# Varying a minibinder against S100 calcium binding protein, beta

Our target is S100 calcium binding protein, beta (neural), from Gnathostomata.

The target sequence is: MTDLETSMATIIAVFHKYAEREGDKHKLKKSELKDLINDELPNLLGHVKDQATLDGLMESLDADGDAECDFQEFMTFVTMVTICCHEF

The starting minibinder is: GEEEEELSEEELRRRALALLADILFRYLARRIRREIRRRGGPGATEEVTRRYLRAMEIIFELRGEKVGNPEKARRAFRRAKRRIREILQ

Every structure and every verdict on binding here comes from prediction, and none has been measured.

## 1. F25Y

We begin with F25Y, which is predicted to bind better. On the binder's first helix, phenylalanine lies against the target's I83 and E87. Tyrosine keeps that packing and hydrogen bonds to E87, so the gain probably comes from adding a donor to a ring that already fits. This variant becomes the template, our best design so far and the basis for further mutations.

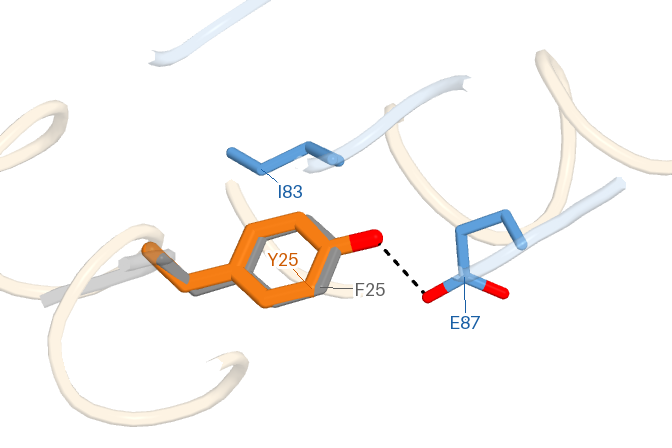
F25Y beside the target's I83 and E87, with the old side chain gray, the new one orange and target residues blue. Only one of the repeated predictions is pictured each time, with dashes for its possible hydrogen bonds; the discussion ignores those that don't recur across predictions.

## 2. Y25M/R31Q/R63V/A76N

With Y25M/R31Q/R63V/A76N, predicted binding is much weaker. Methionine loses the target's E87, and glutamine reaches its Q72 but not T76. On the second helix, valine cannot make arginine's hydrogen bonds to the backbone of target N43 and L44. Asparagine still rests on E87. With several polar links gone together, we cannot single one out.

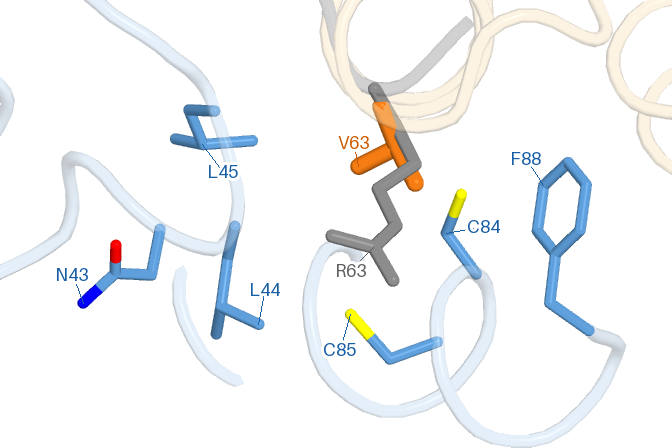
R63V with target residues N43, L44, C84 and F88.

## 3. Y25L

Y25L alone is a far poorer predicted binder. Leucine still touches the target's I83 but neither packs against E87 nor bonds to it. Being hydrophobic is apparently not enough at this position.

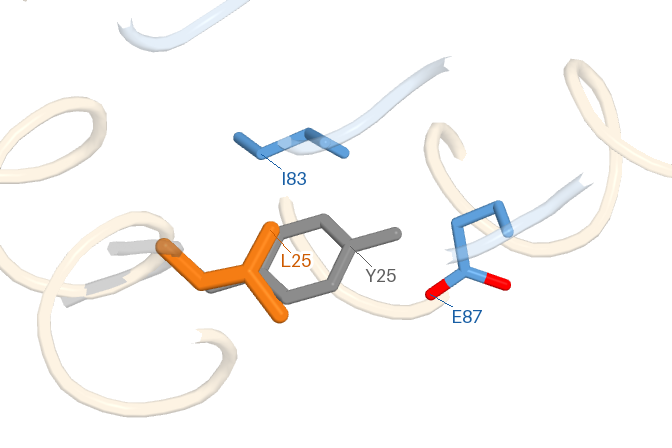
Y25L next to the target's I83 and E87.

## 4. Y25N/R31H/R51L/A73L

Computed binding drops sharply for Y25N/R31H/R51L/A73L. Asparagine only grazes the target's I83 and misses E87, while histidine gives up the hydrogen bonds to target Q72 and T76. The leucines at binder positions 51 and 73 stay against target S60 and F88, respectively. Losing the tyrosine is a plausible cause, though it is not isolated here.

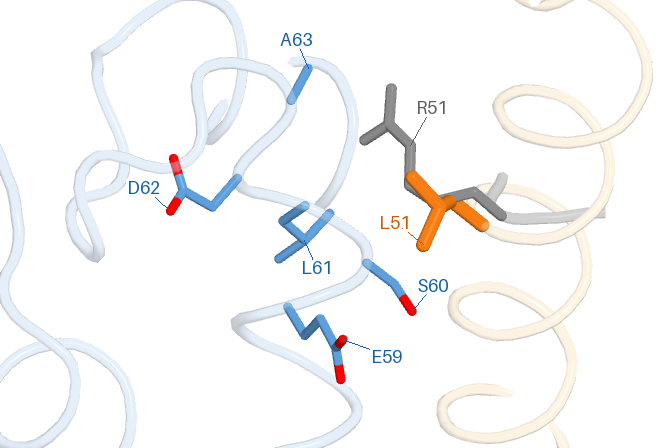
R51L near target residues E59, S60 and L61.

## 5. A21Y/E35L/I59L/K66R

The combination A21Y/E35L/I59L/K66R is predicted to bind worse. Notice how much it adds: tyrosine hydrogen bonds to the target's H86, arginine bonds to the backbone of its P42, and the binder's L35 settles on target A63. But the binder's I59 sits amid target L57, F77, M80, V81 and C84, and leucine there loses C84. A poorer fit in that hydrophobic pocket may outweigh the additions.

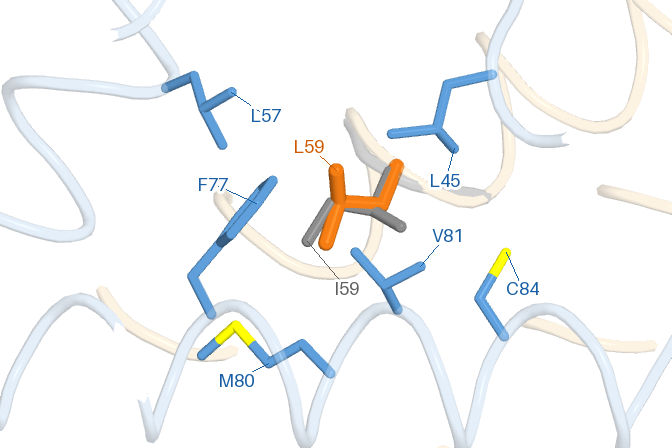
I59L among the target's L57, F77, M80, V81 and C84.

## 6. K72R

K72R leaves predicted binding essentially unchanged. On the third helix, both lysine and arginine lie against the target's F88 and hydrogen bond to its backbone. One long, positive side chain seems to serve as well as the other, and we keep the template.

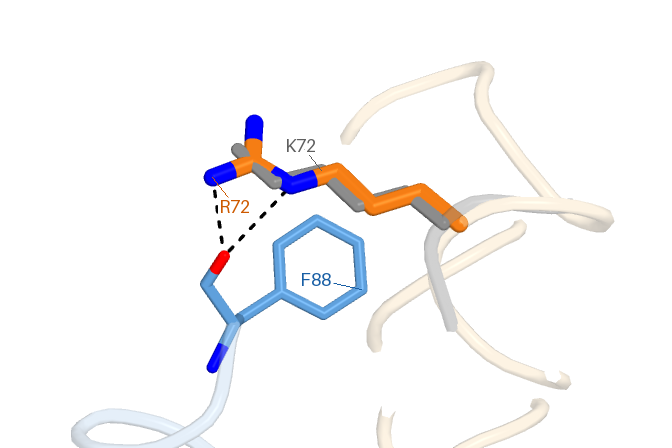
K72R alongside the target's F88.

## 7. L28I/R34M/A73E/A76V

For L28I/R34M/A73E/A76V, computed binding goes down a long way. Isoleucine adds target T79 to its contact with M80, valine stays on target E87, and binder position 34 has no lasting contact either way. Glutamate, however, loses alanine's packing on the target's F88. A charge beside that ring may be unwelcome, but the other mutations could contribute.

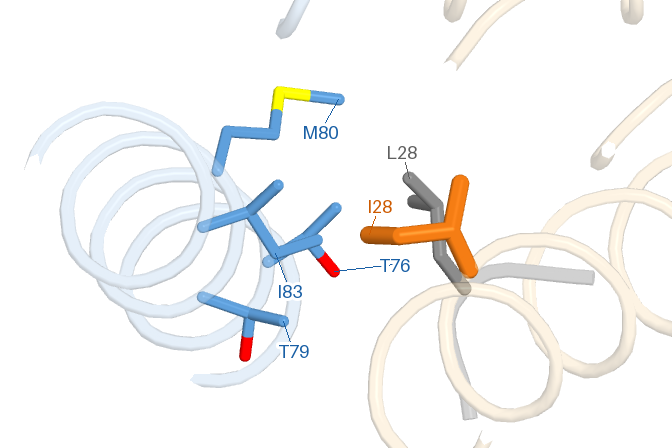
L28I with the target's T76, T79, M80 and I83.

## 8. A80V

Predicted binding is weaker with A80V. The binder's alanine hardly reaches target I83, whereas valine presses on both I83 and E87. Meanwhile, the binder's Y25 stops packing on E87 and its F60 leaves I83. The added bulk seems to displace useful neighbours.

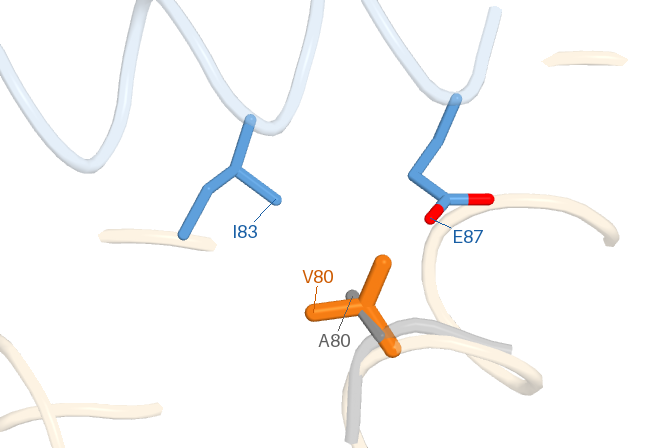
A80V facing the target's I83 and E87.

## 9. R63L

R63L is predicted to bind far worse. Leucine preserves the packing against target L44, C84 and F88, but has no side-chain donor for the backbone of N43 and L44. The binder's Y52 and F60 also lose some packing. The missing hydrogen bonds may matter, or leucine's shape may unsettle the helix's fit.

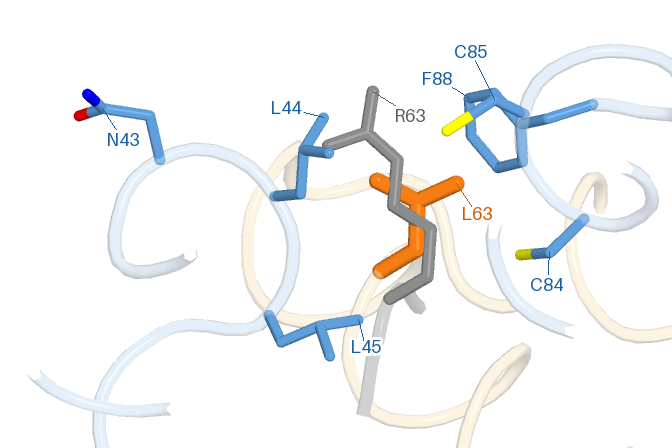
R63L with target residues N43, L44, C84 and F88.

## 10. A73Q

Next is A73Q, a much poorer predicted binder. Alanine tucks against the target's F88, while glutamine finds no stable partner. The binder's R63 and K72 also lose backbone hydrogen bonds to target N43 and F88, respectively. I read this as a snug corner that suits a small, nonpolar side chain.

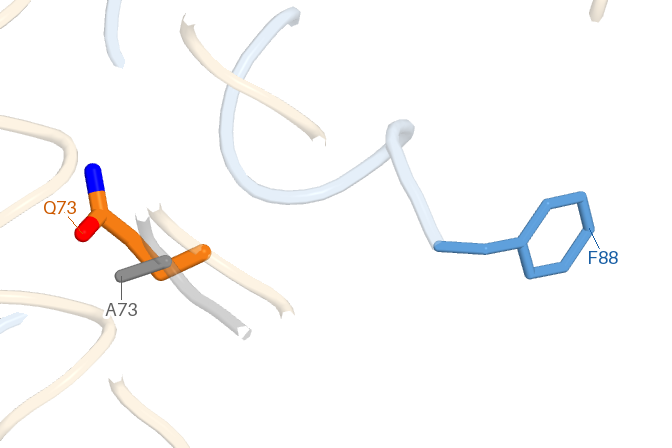
A73Q beside the target's F88.

## 11. A21V/F60L/R63I/V67A

With A21V/F60L/R63I/V67A, computed binding stays about level. Valine maintains contact with target H86 and alanine with F88, while leucine holds only C84, releasing I83 and E87. Isoleucine lacks arginine's hydrogen bonds but packs against target L45, C84, C85 and F88. So those bonds are dispensable in this combination, perhaps because different packing compensates. The template stays.

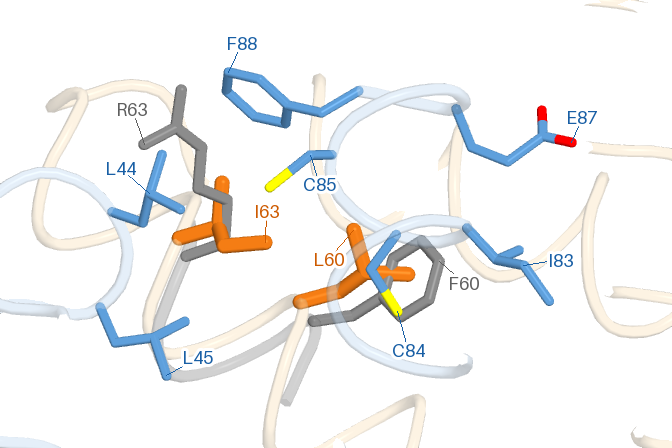
R63I and F60L with the target's L45, C84, C85, E87 and F88.

## 12. E35I

On its own, E35I is predicted to bind worse. Isoleucine rests on target A63, which glutamate only brushed. The binder's R38 trades a hydrogen bond to A63's backbone for a salt bridge with target D64, and its R51 loses a bond to the backbone of target S60. The same rearrangement accompanies E35L in variant 5, so a hydrophobic residue here may disturb the nearby polar contacts.

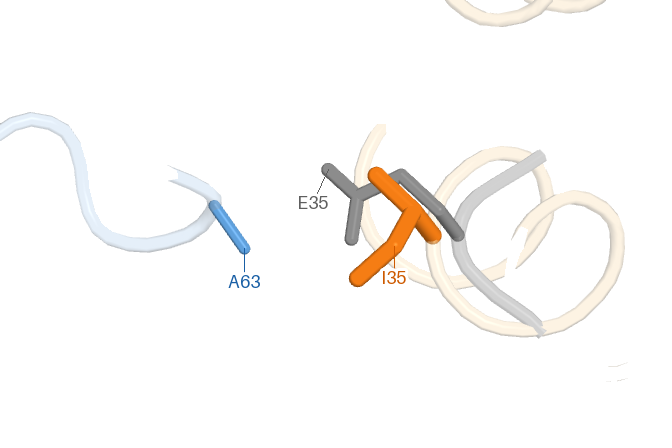
E35I next to the target's A63.

## 13. Y25K/R34E/A55N/K72Y

Predicted binding is far weaker for Y25K/R34E/A55N/K72Y. Lysine forms a salt bridge with target E87, but has no ring to lay against it. Asparagine brings a polar group against the target's hydrophobic L61 and M80, and also touches S60. The binder's Y72 stays on target F88, with its hydrogen bond now going to E87's backbone, and its E34 has no regular partner. The salt bridge does not rescue this set.

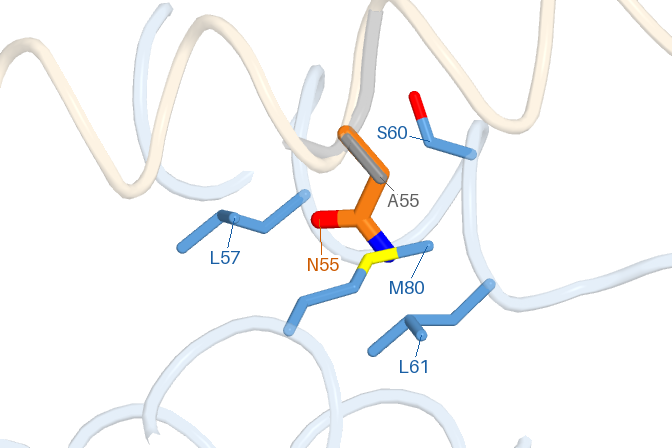
A55N among target residues L57, S60, L61 and M80.

## 14. F60Y

Computed binding goes down with F60Y. Tyrosine keeps target C84 and hydrogen bonds to E87, but loses phenylalanine's packing on I83 and E87. The binder's A76 and R79 lose their E87 contacts too. The hydroxyl that helped at binder position 25 appears to disrupt the arrangement around E87 when placed here.

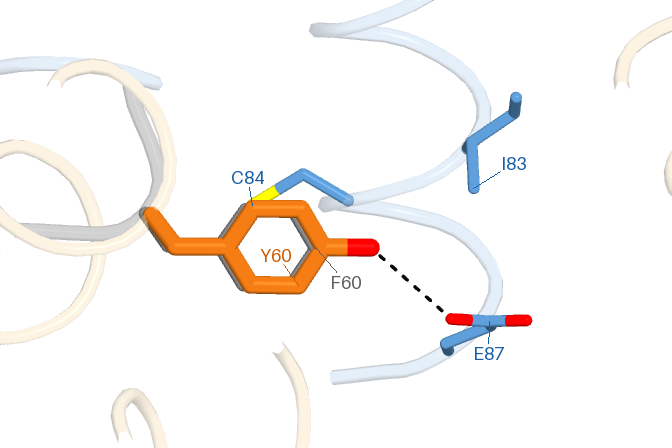
F60Y with the target's I83, C84 and E87.

## 15. R31A/I58Y/R63E/V67R

R31A/I58Y/R63E/V67R is a poorer predicted binder. Tyrosine extends the packing on target G56 and L57 to T53, and the binder's R67 remains against target F88. Yet removing the two original arginines costs hydrogen bonds to target Q72 and T76 and to the backbone of N43 and L44. Those losses offer a reasonable, if unproven, explanation.

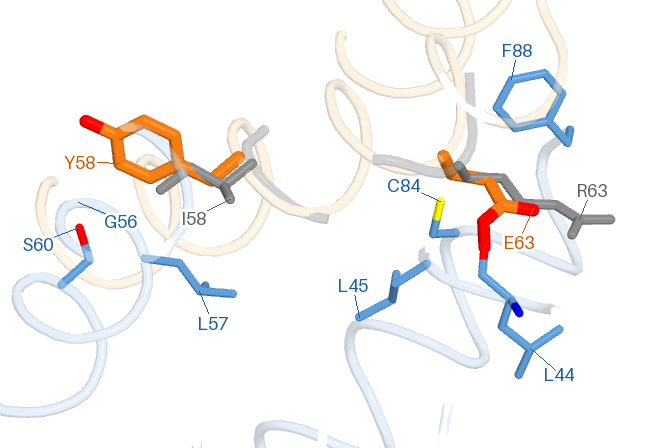
R63E and I58Y with target residues L44, G56, L57, C84 and F88.

## 16. A21V/R30A/M56F/N69D

A21V/R30A/M56F/N69D is predicted to bind better. Valine takes alanine's place against target H86, and phenylalanine takes methionine's against target M80 and I83. Binder position 30 has no persistent contact, and loop position 69 only skims target F88, before and after. Larger nonpolar side chains may fill the same sites more fully, although no mutation can be credited alone. All four go into the new template.

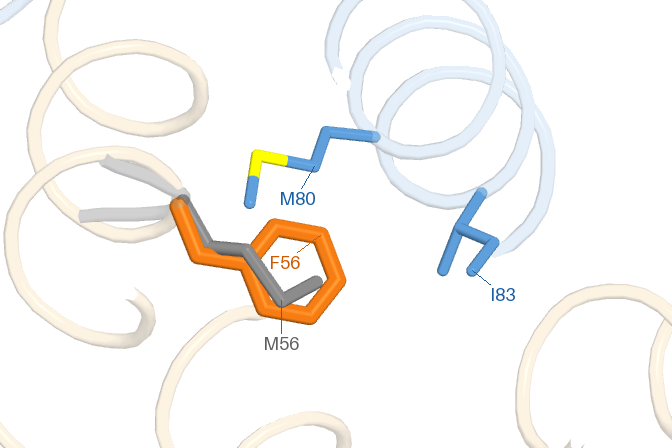
M56F against the target's M80 and I83.

## 17. Y27K/Y52W/F56W/K66L

Computed binding falls steeply with Y27K/Y52W/F56W/K66L. Lysine abandons tyrosine's contact with target T79, and the binder's R31 loses its hydrogen bond to target T76. The rest gain contacts: binder W52 reaches target L61 and M80, W56 bonds to M80's backbone, and L66 adds target L44. Two tryptophans may crowd M80, but the contacts do not settle the cause.

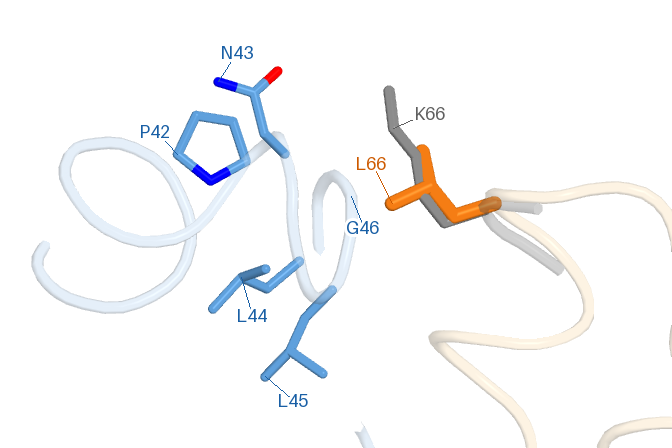
K66L beside target residues N43, L44, L45 and G46.

## 18. F60Q

With F60Q, predicted binding is much weaker. Phenylalanine was packed against target C84 and E87; glutamine holds on to neither, and the binder adopts a different pose. Nonpolar bulk here probably helps seat the whole binder.

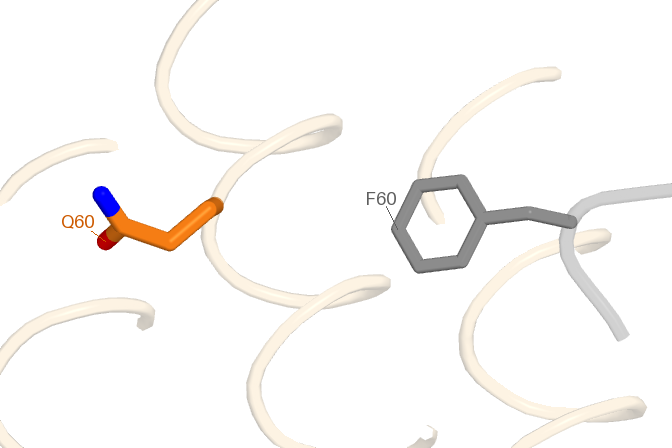
F60Q with the old binder laid onto the new pose, and no target residue near enough to draw.

## 19. Y25F/F60Y/L62V/D69N

Y25F/F60Y/L62V/D69N is predicted to bind far worse. The binder's hydrogen bond to target E87 effectively moves from position 25 to position 60, and its A76 and R79 again lose E87. Valine retains target L45 and V48, while asparagine drops a faint touch on F88. This fits the single mutations, which suggest that it matters where the hydroxyl sits.

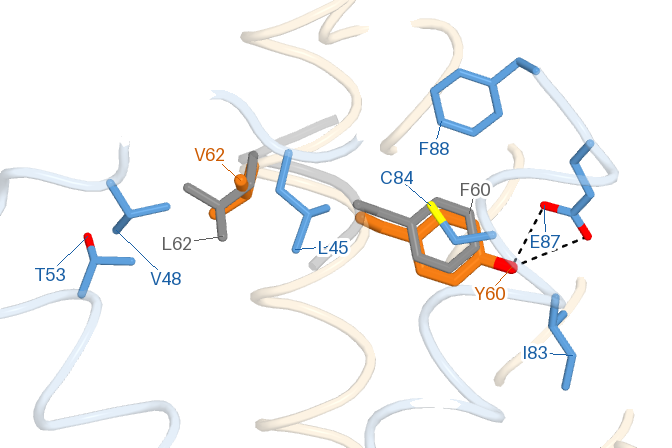
F60Y and L62V with the target's L45, V48, C84, E87 and F88.

## What the target asks of a binder

Our best design is variant 16, carrying A21V/F25Y/R30A/M56F/N69D. It is predicted to bind better than the start, with a confidently modelled interface.

Its sequence is: GEEEEELSEEELRRRALALLVDILYRYLAARIRREIRRRGGPGATEEVTRRYLRAFEIIFELRGEKVGDPEKARRAFRRAKRRIREILQ

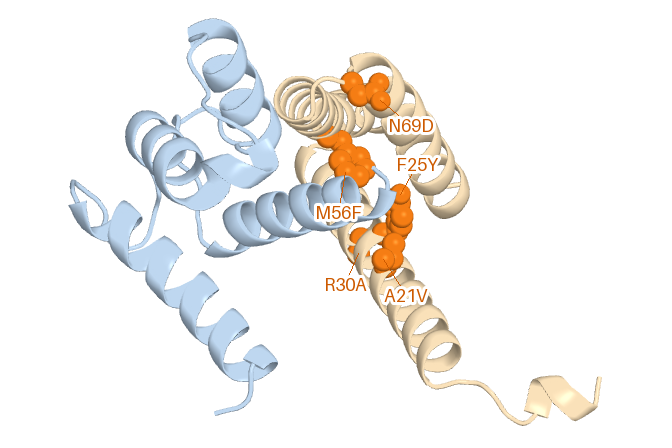
The whole final complex, with the target pale blue, the binder pale orange and side chains that differ from the start as orange spheres.

The predictions favor a hydrophobic core with well-placed hydrogen bonds around it. The binder's L24, L28, A55, F56, I59 and F60 cover the target helix running from F77 to C84, while I58 and L62 extend the patch to target L57, L45 and V48. The clearest preferences are tyrosine at binder position 25, packing on target I83 and bonding to E87, and a nonpolar side chain at 60, with phenylalanine the best supported.

At the rim, they favor arginine at binder position 63, bonding to the backbone of target N43 and L44, though isoleucine is tolerated in one combination. The binder's R31, bonding to target Q72 and T76, looks worth keeping but is never tested alone. Binder position 72 accepts lysine or arginine against target F88, and positions 73 and 80 do best as alanine.

They argue against replacing the binder's Y25, putting a polar group at its position 60, enlarging its A73 or A80, or making its E35 hydrophobic. A new contact can come with weaker predicted binding, so always check what it displaces.